# Mutating a minibinder against the Tol-pal system-associated acyl-CoA thioesterase

The target is the Tol-pal system-associated acyl-CoA thioesterase from Gammaproteobacteria.

Target sequence: MSVFQFPVRVYIEDTDAGGIVYYVNYLKFIERARTECFRALGFDKAAIFDDALMFVVSGMTVKYLHAAKLDDELVVTATVTTVARVRLEFEQDIYRDGTKLFTAKVQVACVDRVSHKPKRIPETLLTALAESSEKGS

Starting binder sequence: GIKDIILITRQMIRAAKAYLAGDPEIQKIANGLVPQGQPIKAPESPKDEDDEDDEPELEVTISPKDGGLEKSVKKALKQLKKFLKLLEKRAQ

The two are predicted to dock like this:
């Protein structure tokens, strides 16, 4: 199975006066990619939040390698590298023309939407994640 | 490249300074996304011709965990300024 990919074009609103993307907006791009990754597995935002659960970022480590610029066409990736009962870890990269600009390791926790206490990831999502990993073999 | 990393580091420094100065627009943007007392890795290898592919990178750890946000931003600002000085020297 190939890595999940999500295209992003850089617009003027993403950039500073010097024409490069604000550092925070890389984090927004990878968040969109994670949302779309879940959607591709059949778990859109309404389905996840309607079951009284939510996925929250509990931490991340990011590396900036090159600057994205106005009108760049970026490819944002999302790969789940660790699956636990109540947590996932993503590795996410951003490319421009095959050159990596940014990389992140993102820790995501599944919590109850009201209490914010840890909650088990639904088995259907765990199965979908497992099947997605195995298809490449 | 190093020039891009210098520019991004300057963005973070400007955002941290504006946050500490109470700029309401920057406080909205930076409130959850400013580096918070995290170690900022700088390259430690001496610059030489054999390591031209060993480009500098700006590594940041972001935690949404609590702690006085203002204190964390001050700590990050200090580290970002140190990092920028090293990058500028390396880019000469």
């Amino acid at each position: 199975m190939s890595v999940f990919q999500f295209p992003v074009r850089v617009y003027i609103e993403d950039t500073d006066a010097g024409g490069i993307v604000y550092y925070v907006n890389y984090l927004k791009f990878i968040e969109r990619a994670r949302t779309e990754c879940f959607r591709a597995l059949g778990f859109d935002k309404a389905a996840i939040f309607d079951d009284a659960l939510m996925f929250v970022v509990s931490g991340m480590t990011v590396k900036y390698l090159h600057a994205a610029k106005l009108d760049d066409e970026l490819v944002v990736t999302a790969t789940v590298t660790t699956v636990a009962r109540v947590r996932l870890e993503f590795e996410q990269d951003i490319y421009r023309d095959g050159t990596k600009l940014f990389t992140a390791k993102v820790q995501v926790a599944c919590v109850d939407r009201v209490s914010h206490k840890p909650k088990r990831i639904p088995e259907t999502l765990l199965t979908a994640l497992a099947e997605s990993s195995e298809k490449g073999s | 490249g190093i020039k891009d990393i210098i520019l991004i580091t300057r963005q973070m420094i400007r955002a941290a300074k504006a946050y500490l100065a109470g700029d309401p627009e920057i406080q909205k943007i930076a409130n959850g996304l400013v580096p918070q007392g995290q170690p900022i890795k700088a390259p430690e290898s001496p610059k030489d011709e054999d390591d031209e592919d060993d480009e500098p990178e700006l590594e940041v750890t972001i935690s949404p965990k609590d702690g006085g946000l203002e204190k964390s931003v001050k700590k990050a600002l200090k580290q970002l300024k140190k990092f920028l000085k090293l990058l500028e020297k390396r880019a000469q």

All structures and effects on binding described here are computed predictions, not laboratory measurements.

## Step 1: A15D

Does A15D cost the starting design any binding? No, it gains predicted binding.

Ala15, in the binder's first helix, rests against target Tyr23. Aspartate reaches both Tyr22 and Tyr23 of the target, packing against them and forming hydrogen bonds. A carboxylate is a good partner for tyrosine hydroxyls, which probably explains the gain. Binder Gln11 and Ile29 also add packing, while binder Leu33 loses target Leu27. This variant becomes the reference, the best design so far, on which the next step builds.

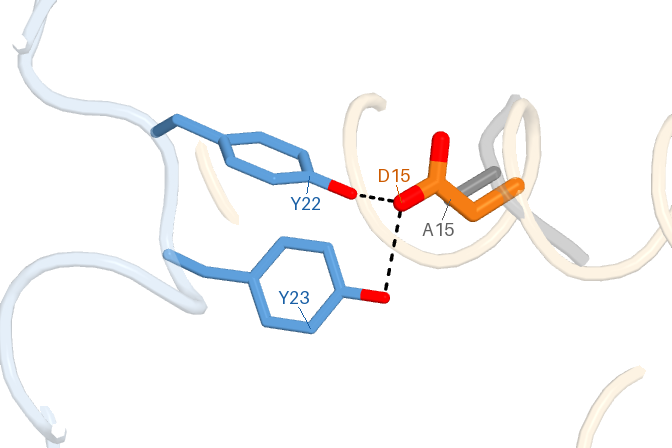
A15D, with the old side chain in gray, the new one in orange, and target Tyr22 and Tyr23 in blue. Dashes in these pictures mark polar contacts in a single prediction; the description keeps to bonds found in a majority of the models.

## Step 2: A30I/Q36N

Is binding lower or higher after A30I/Q36N? Higher, the model predicts.

Ala30, in the binder's second helix, has no lasting target contact, and isoleucine only grazes target Tyr23. Binder loop position 36 holds no contact as either glutamine or asparagine. The contacts do not explain the gain, and neither mutation can be credited alone. Both join the reference.

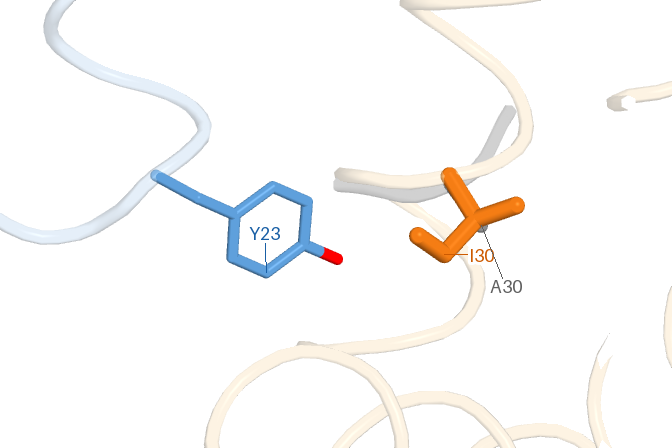
A30I beside target Tyr23.

## Step 3: I5V/L33R

Where does I5V/L33R land relative to the reference? Below it in predicted binding.

Ile5, in the binder's first helix, lies against target Tyr64 and Leu65, but the shorter valine reaches only Leu65. In the second helix, binder Arg33 touches target Val24 as leucine does, bringing a charge to a nonpolar spot. Either change could outweigh the backbone hydrogen bond gained between binder Gly1 and target Leu65. Neither is kept.

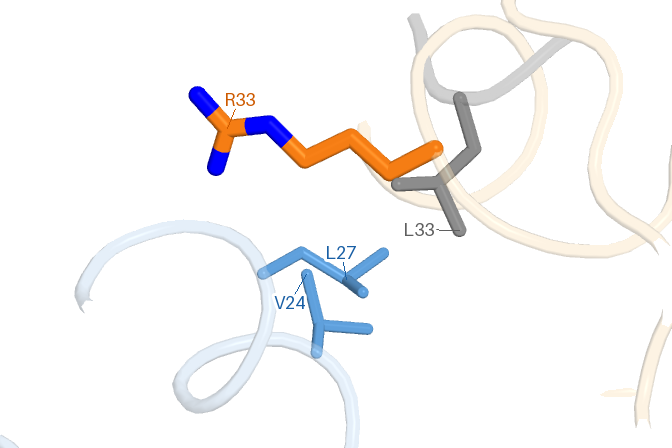
L33R with target Val24 and Leu27.

## Step 4: M12F/E57L

Would M12F/E57L count as affinity maturation? No, predicted affinity stays flat.

Phenylalanine at binder position 12 meets the same target rings as methionine, Tyr23 and Tyr64. Leucine at binder loop position 57 still packs against target Lys63 and Leu65 but gives up glutamate's salt bridge to that lysine. The bridge may matter little, or the two mutations may offset each other. The reference stands.

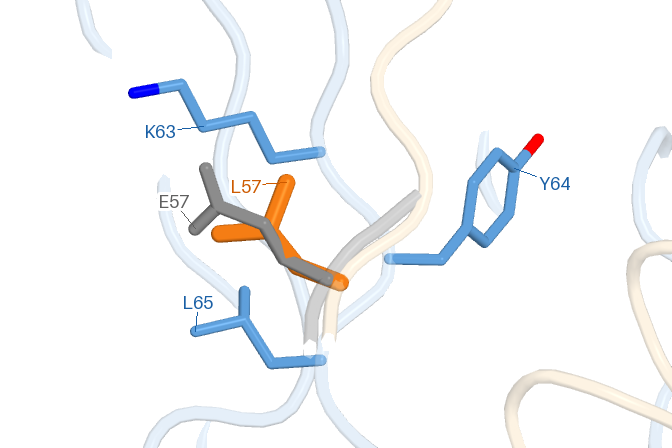
E57L with target Lys63, Tyr64 and Leu65.

## Step 5: I5R/I8E

What happens to binding in the I5R/I8E variant? It is predicted to fall sharply.

Binder Ile5 and Ile8 form a nonpolar patch on the first helix, together covering target Tyr64, Leu65 and Ala67. With both charged, the model cannot place the binder reliably, so there are no new contacts to compare. The cost of burying charges is a plausible cause, though each mutation's share is unknown. Both isoleucines stay.

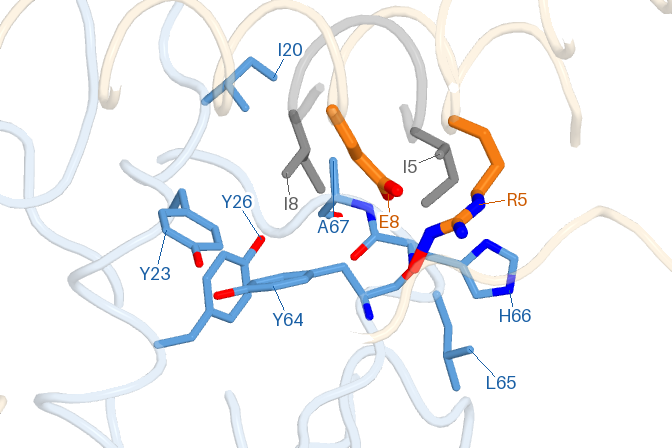
I5R/I8E with target residues including Tyr23, Tyr64, Leu65 and Ala67.

## Step 6: D4N

Does D4N cost anything? Yes, predicted binding is lost.

Asp4, early in the binder's first helix, sits against target His66 and Ala67 and hydrogen-bonds to the latter's backbone. Asparagine keeps only the Ala67 packing, and binder Gly1 also loses its bond to target His66. The two side chains are similar in size, which suggests that the carboxylate's strength as a hydrogen-bond acceptor matters here. Asp4 is retained.

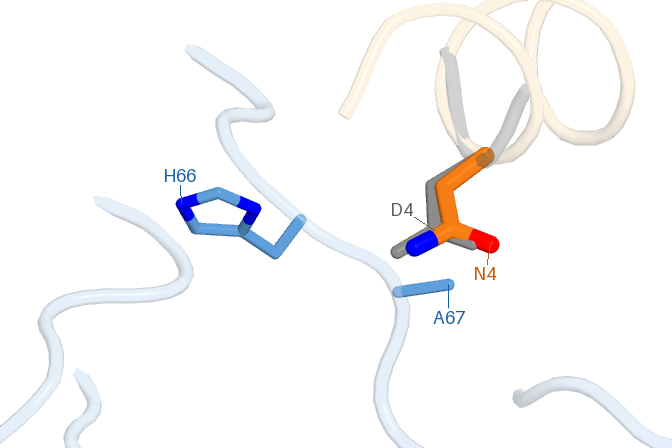
D4N beside target His66 and Ala67.

## Step 7: P43T

Is binding lower or higher after P43T? Neither; the prediction is essentially the same.

Position 43 lies in the binder's first strand, and in this pose neither proline nor threonine keeps hold of the target. That fits the flat outcome. Binder Glu57 stops packing against target Lys63, at no evident cost. The reference is unchanged.

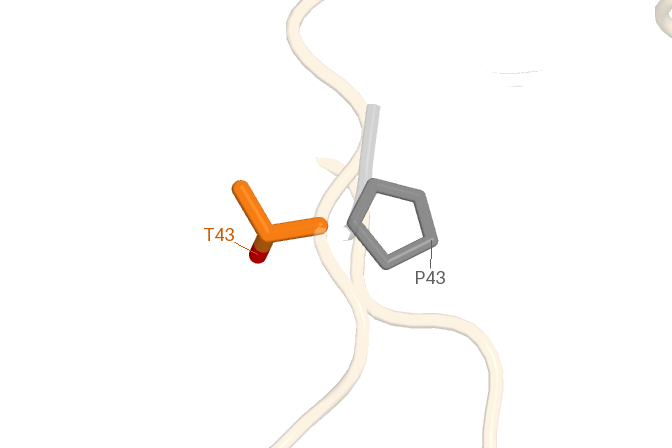
P43T, with no target residue near enough to draw.

## Step 8: G1T/P64H

Where does G1T/P64H land against the reference? Below it, by prediction.

At the binder's N-terminus, threonine preserves glycine's backbone hydrogen bond to target His66. Binder loop residue Pro64 just brushes target Ser58, whereas histidine forms a backbone hydrogen bond with it. These contacts leave the decline unexplained, and they show that an added bond need not mean a better design. Both mutations are dropped.

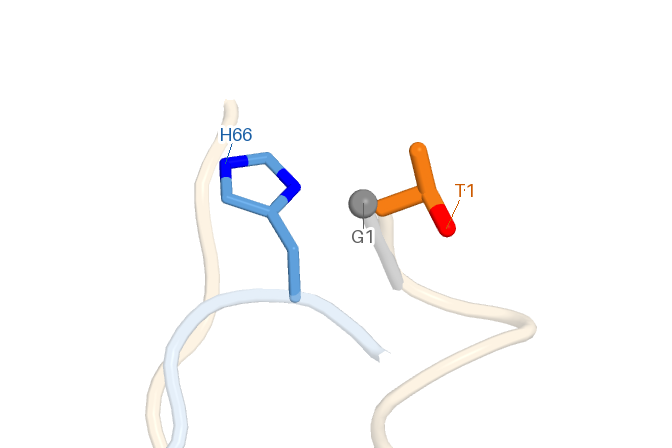
G1T beside target His66.

## Step 9: I5M/V73I

Would I5M/V73I be an affinity-maturing change? No, computed affinity stays level.

Methionine at binder position 5 touches target Tyr64 and Leu65 more lightly than isoleucine does. Position 73, in the binder's third helix, stays out of the interface. Elsewhere, binder Gly1 gains a backbone bond to target Leu65 and binder Leu33 regains target Leu27, perhaps compensating for the looser fit. Neither mutation is carried forward.

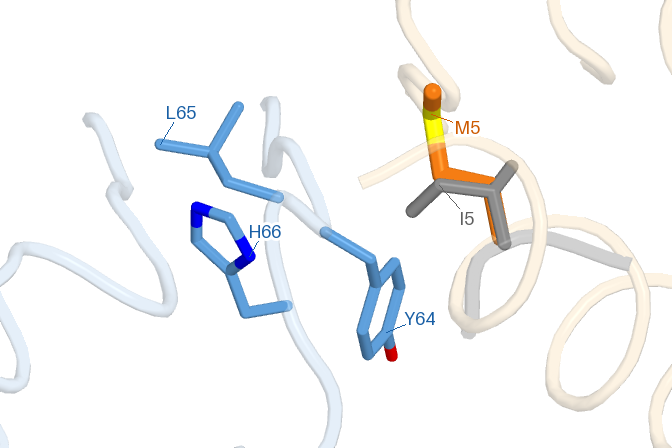
I5M with target Tyr64, Leu65 and His66.

## Step 10: P43T/E44L

What happens to binding with P43T/E44L? It is predicted to go up.

The pose shifts, bringing two previously unengaged residues of the binder's first strand onto the target. Binder Thr43 forms backbone hydrogen bonds with target Val62 and Tyr64 and leans on target Lys63, while binder Leu44 packs against target Tyr64. Binder Ile40 and Lys41 engage target Met60, and Leu58, in the binder's second strand, loses its backbone bond to target Tyr64. In effect, one strand replaces the other.

Threonine supplies the backbone NH that proline lacks, and leucine suits an aromatic ring better than glutamate does. Since P43T alone is neutral, the gain seems to need E44L, by itself or in cooperation. Both enter the reference.

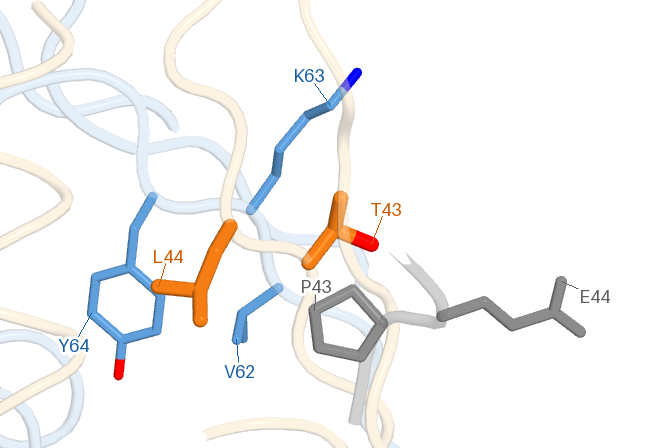
P43T/E44L with target Val62, Lys63 and Tyr64, the old binder laid onto the new pose.

## Step 11: P39A/K41A

Does P39A/K41A cost any binding? Yes, the model predicts a loss.

Binder Pro39 skims target Met60, while binder Lys41 pairs its backbone with target Met60 and Val62 and lies against target Thr61. Neither alanine holds a contact. The pose shifts, and binder Leu58 returns to target Tyr64. Alanine is a poor strand former, so K41A may undermine the first strand's pairing, although this step does not isolate it. The reference stands.

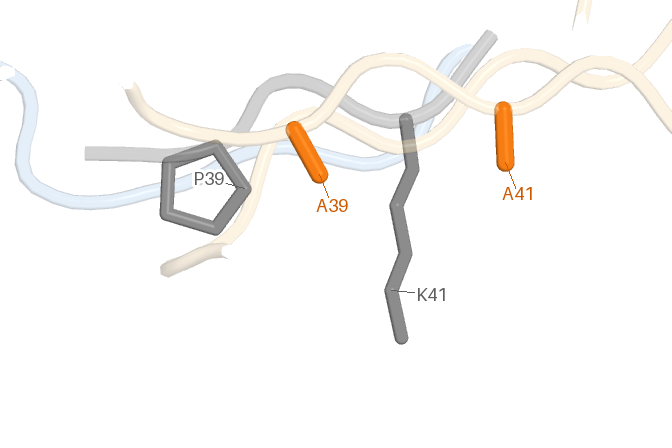
P39A/K41A, with the old binder laid onto the new pose and no target residue close enough to draw.

## Step 12: D4S/K41Q

Is binding lower or higher after D4S/K41Q? Much lower, by prediction.

Serine at binder position 4 preserves aspartate's contacts with target His66 and Ala67, including the hydrogen bond. Binder Gln41, however, leaves the target strand, and binder Ile40 and Thr43 lose contacts as the pose shifts back toward second-strand pairing. This points toward K41Q, but losing the charge of Asp4 may also contribute. Neither mutation is kept.

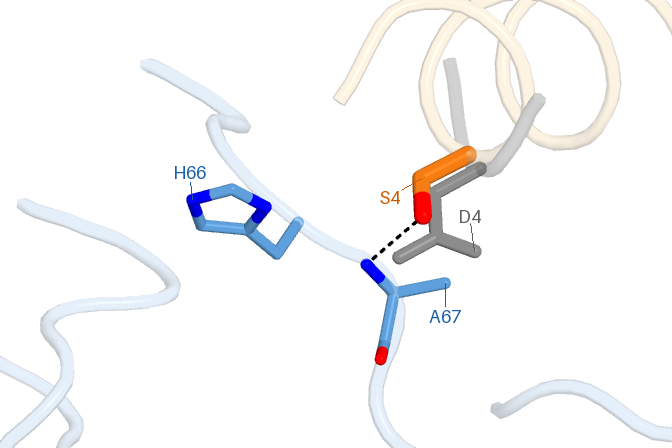
D4S beside target His66 and Ala67.

## Step 13: D4M/I8M

Where does D4M/I8M land relative to the reference? Its modelled binding falls below.

Binder Met4 touches target Ala67 but lacks aspartate's hydrogen bond and its packing against target His66. Binder Gly1 loses its backbone bonds too. Binder Met8 keeps isoleucine's partners, target Tyr64 and Ala67, and adds target Tyr26. The resemblance to D4N makes position 4 the likelier cause. The pair is set aside.

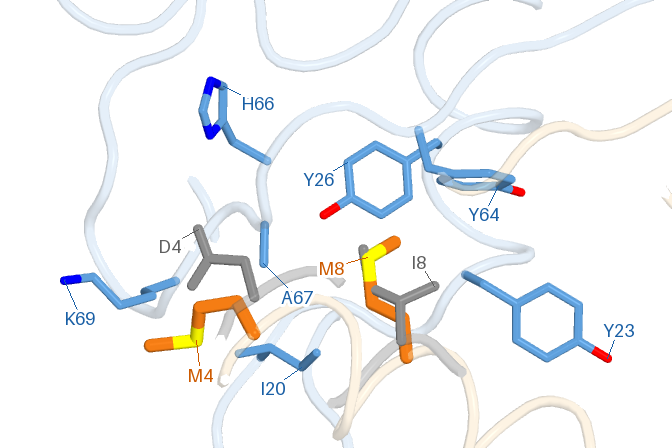
D4M/I8M with target residues including Tyr26, Tyr64, His66 and Ala67.

## Step 14: G1S/I40A

Would G1S/I40A mature affinity? No, it erodes predicted affinity severely.

Serine at binder position 1 keeps glycine's backbone bonds to target Leu65 and His66. Shortening binder Ile40 removes its packing against target Met60, binder Lys41 loses its backbone pairing, and the second strand returns in a shifted pose. Isoleucine is both hydrophobic and strand-favoring, so its removal is the more plausible cause, though untested alone. The reference is unchanged.

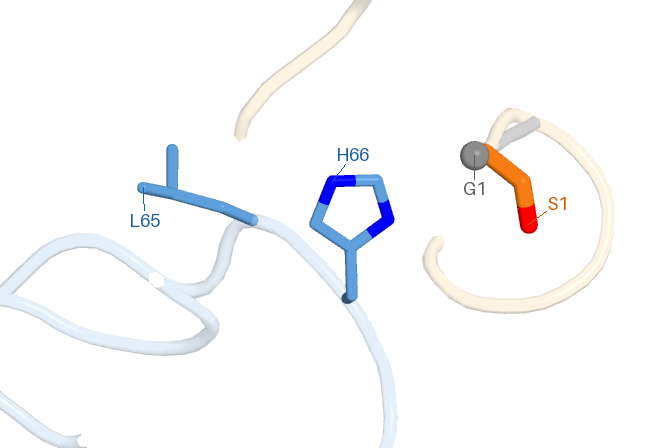
G1S beside target Leu65 and His66.

## Step 15: P39A/A42L

What happens to binding in the P39A/A42L variant? It is expected to stay put.

Leucine at binder position 42 turns alanine's glancing contact with target Val62 and Tyr64 into fuller packing, yet the pair brings no net benefit. Binder Ala39 remains at the fringe, near target Gly59 and Met60. That P39A is tolerated here strengthens the suspicion against K41A in step 11. Neither mutation is adopted.

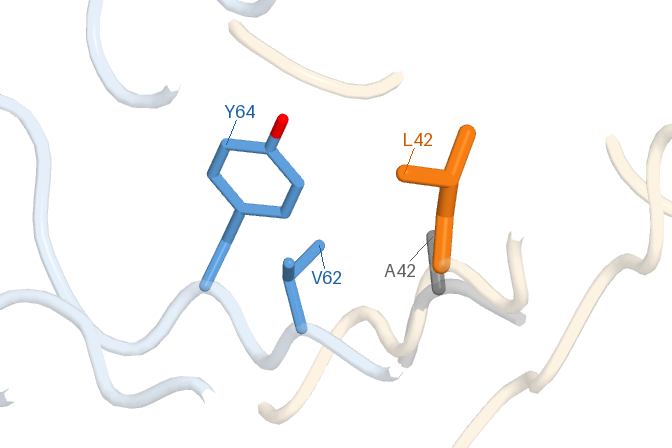
A42L with target Val62 and Tyr64.

## Step 16: I8M/A42L

Does I8M/A42L cost anything? No, predicted binding holds.

Binder Met8 again adds target Tyr26 to isoleucine's contacts, and binder Leu42 again fits more closely than alanine against target Val62 and Tyr64. Both sites seem to accept these nonpolar replacements without rewarding them. This also supports D4M as the main liability in step 13. The reference stays.

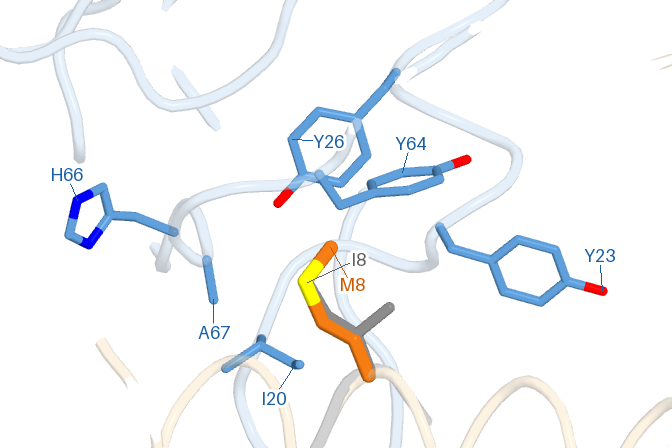
I8M with target residues including Tyr26, Tyr64 and Ala67.

## Step 17: I8T/T43V

Is binding lower or higher after I8T/T43V? Neither; it is computed to be about the same.

The smaller threonine at binder position 8 keeps target Tyr64 but no longer reaches target Ala67. Binder Val43 reproduces threonine's backbone bonds to target Val62 and Tyr64 and its packing against target Lys63, suggesting that the hydroxyl is dispensable. The reference is retained.

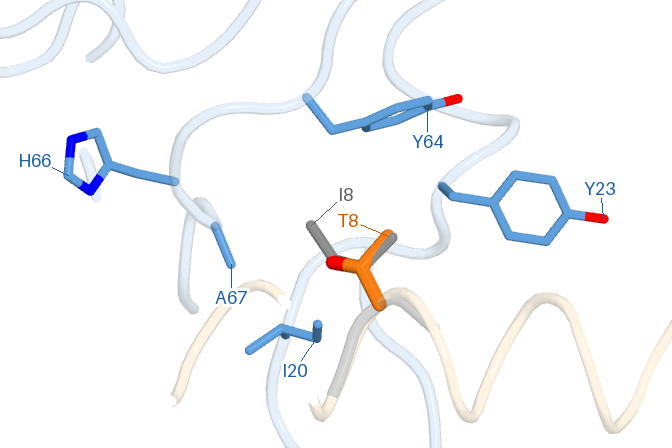
I8T with target residues including Tyr23, Tyr64 and Ala67.

## The best design and what the target favors

The best design comes from step 10 and carries A15D/A30I/Q36N/P43T/E44L. It is predicted to bind far better than the start, and its interface is modelled with confidence.

Final binder sequence: GIKDIILITRQMIRDAKAYLAGDPEIQKIINGLVPNGQPIKATLSPKDEDDEDDEPELEVTISPKDGGLEKSVKKALKQLKKFLKLLEKRAQ

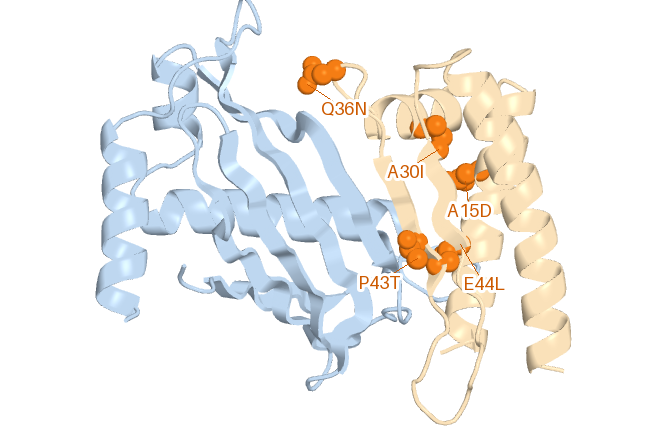
The final complex, with the target in pale blue, the binder in pale orange, and side chains that differ from the start as orange spheres.

The predictions favor a binder that holds this target with a helix and a paired strand. On the helix, nonpolar Ile5, Ile8 and Met12 gather around target Tyr64, flanked by polar anchors. Binder position 4 favors a hydrogen-bonding aspartate at the backbone of target Ala67, and position 15 favors aspartate over alanine beside target Tyr22 and Tyr23. Binder Gln11 and Arg14 engage target Asp16, though no step tests them.

Along the target strand from Met60 to Tyr64, the predictions favor backbone pairing with the binder's first strand. The preferred binder residues there are hydrophobic Ile40, Lys41, a β-branched threonine or valine at 43, and nonpolar Leu44. Extra bulk at 42 brings no evident gain.

The predictions argue against charging binder positions 5 and 8 together, giving up the hydrogen bond at position 4, and, judging from paired mutations, trimming Ile40 or replacing Lys41.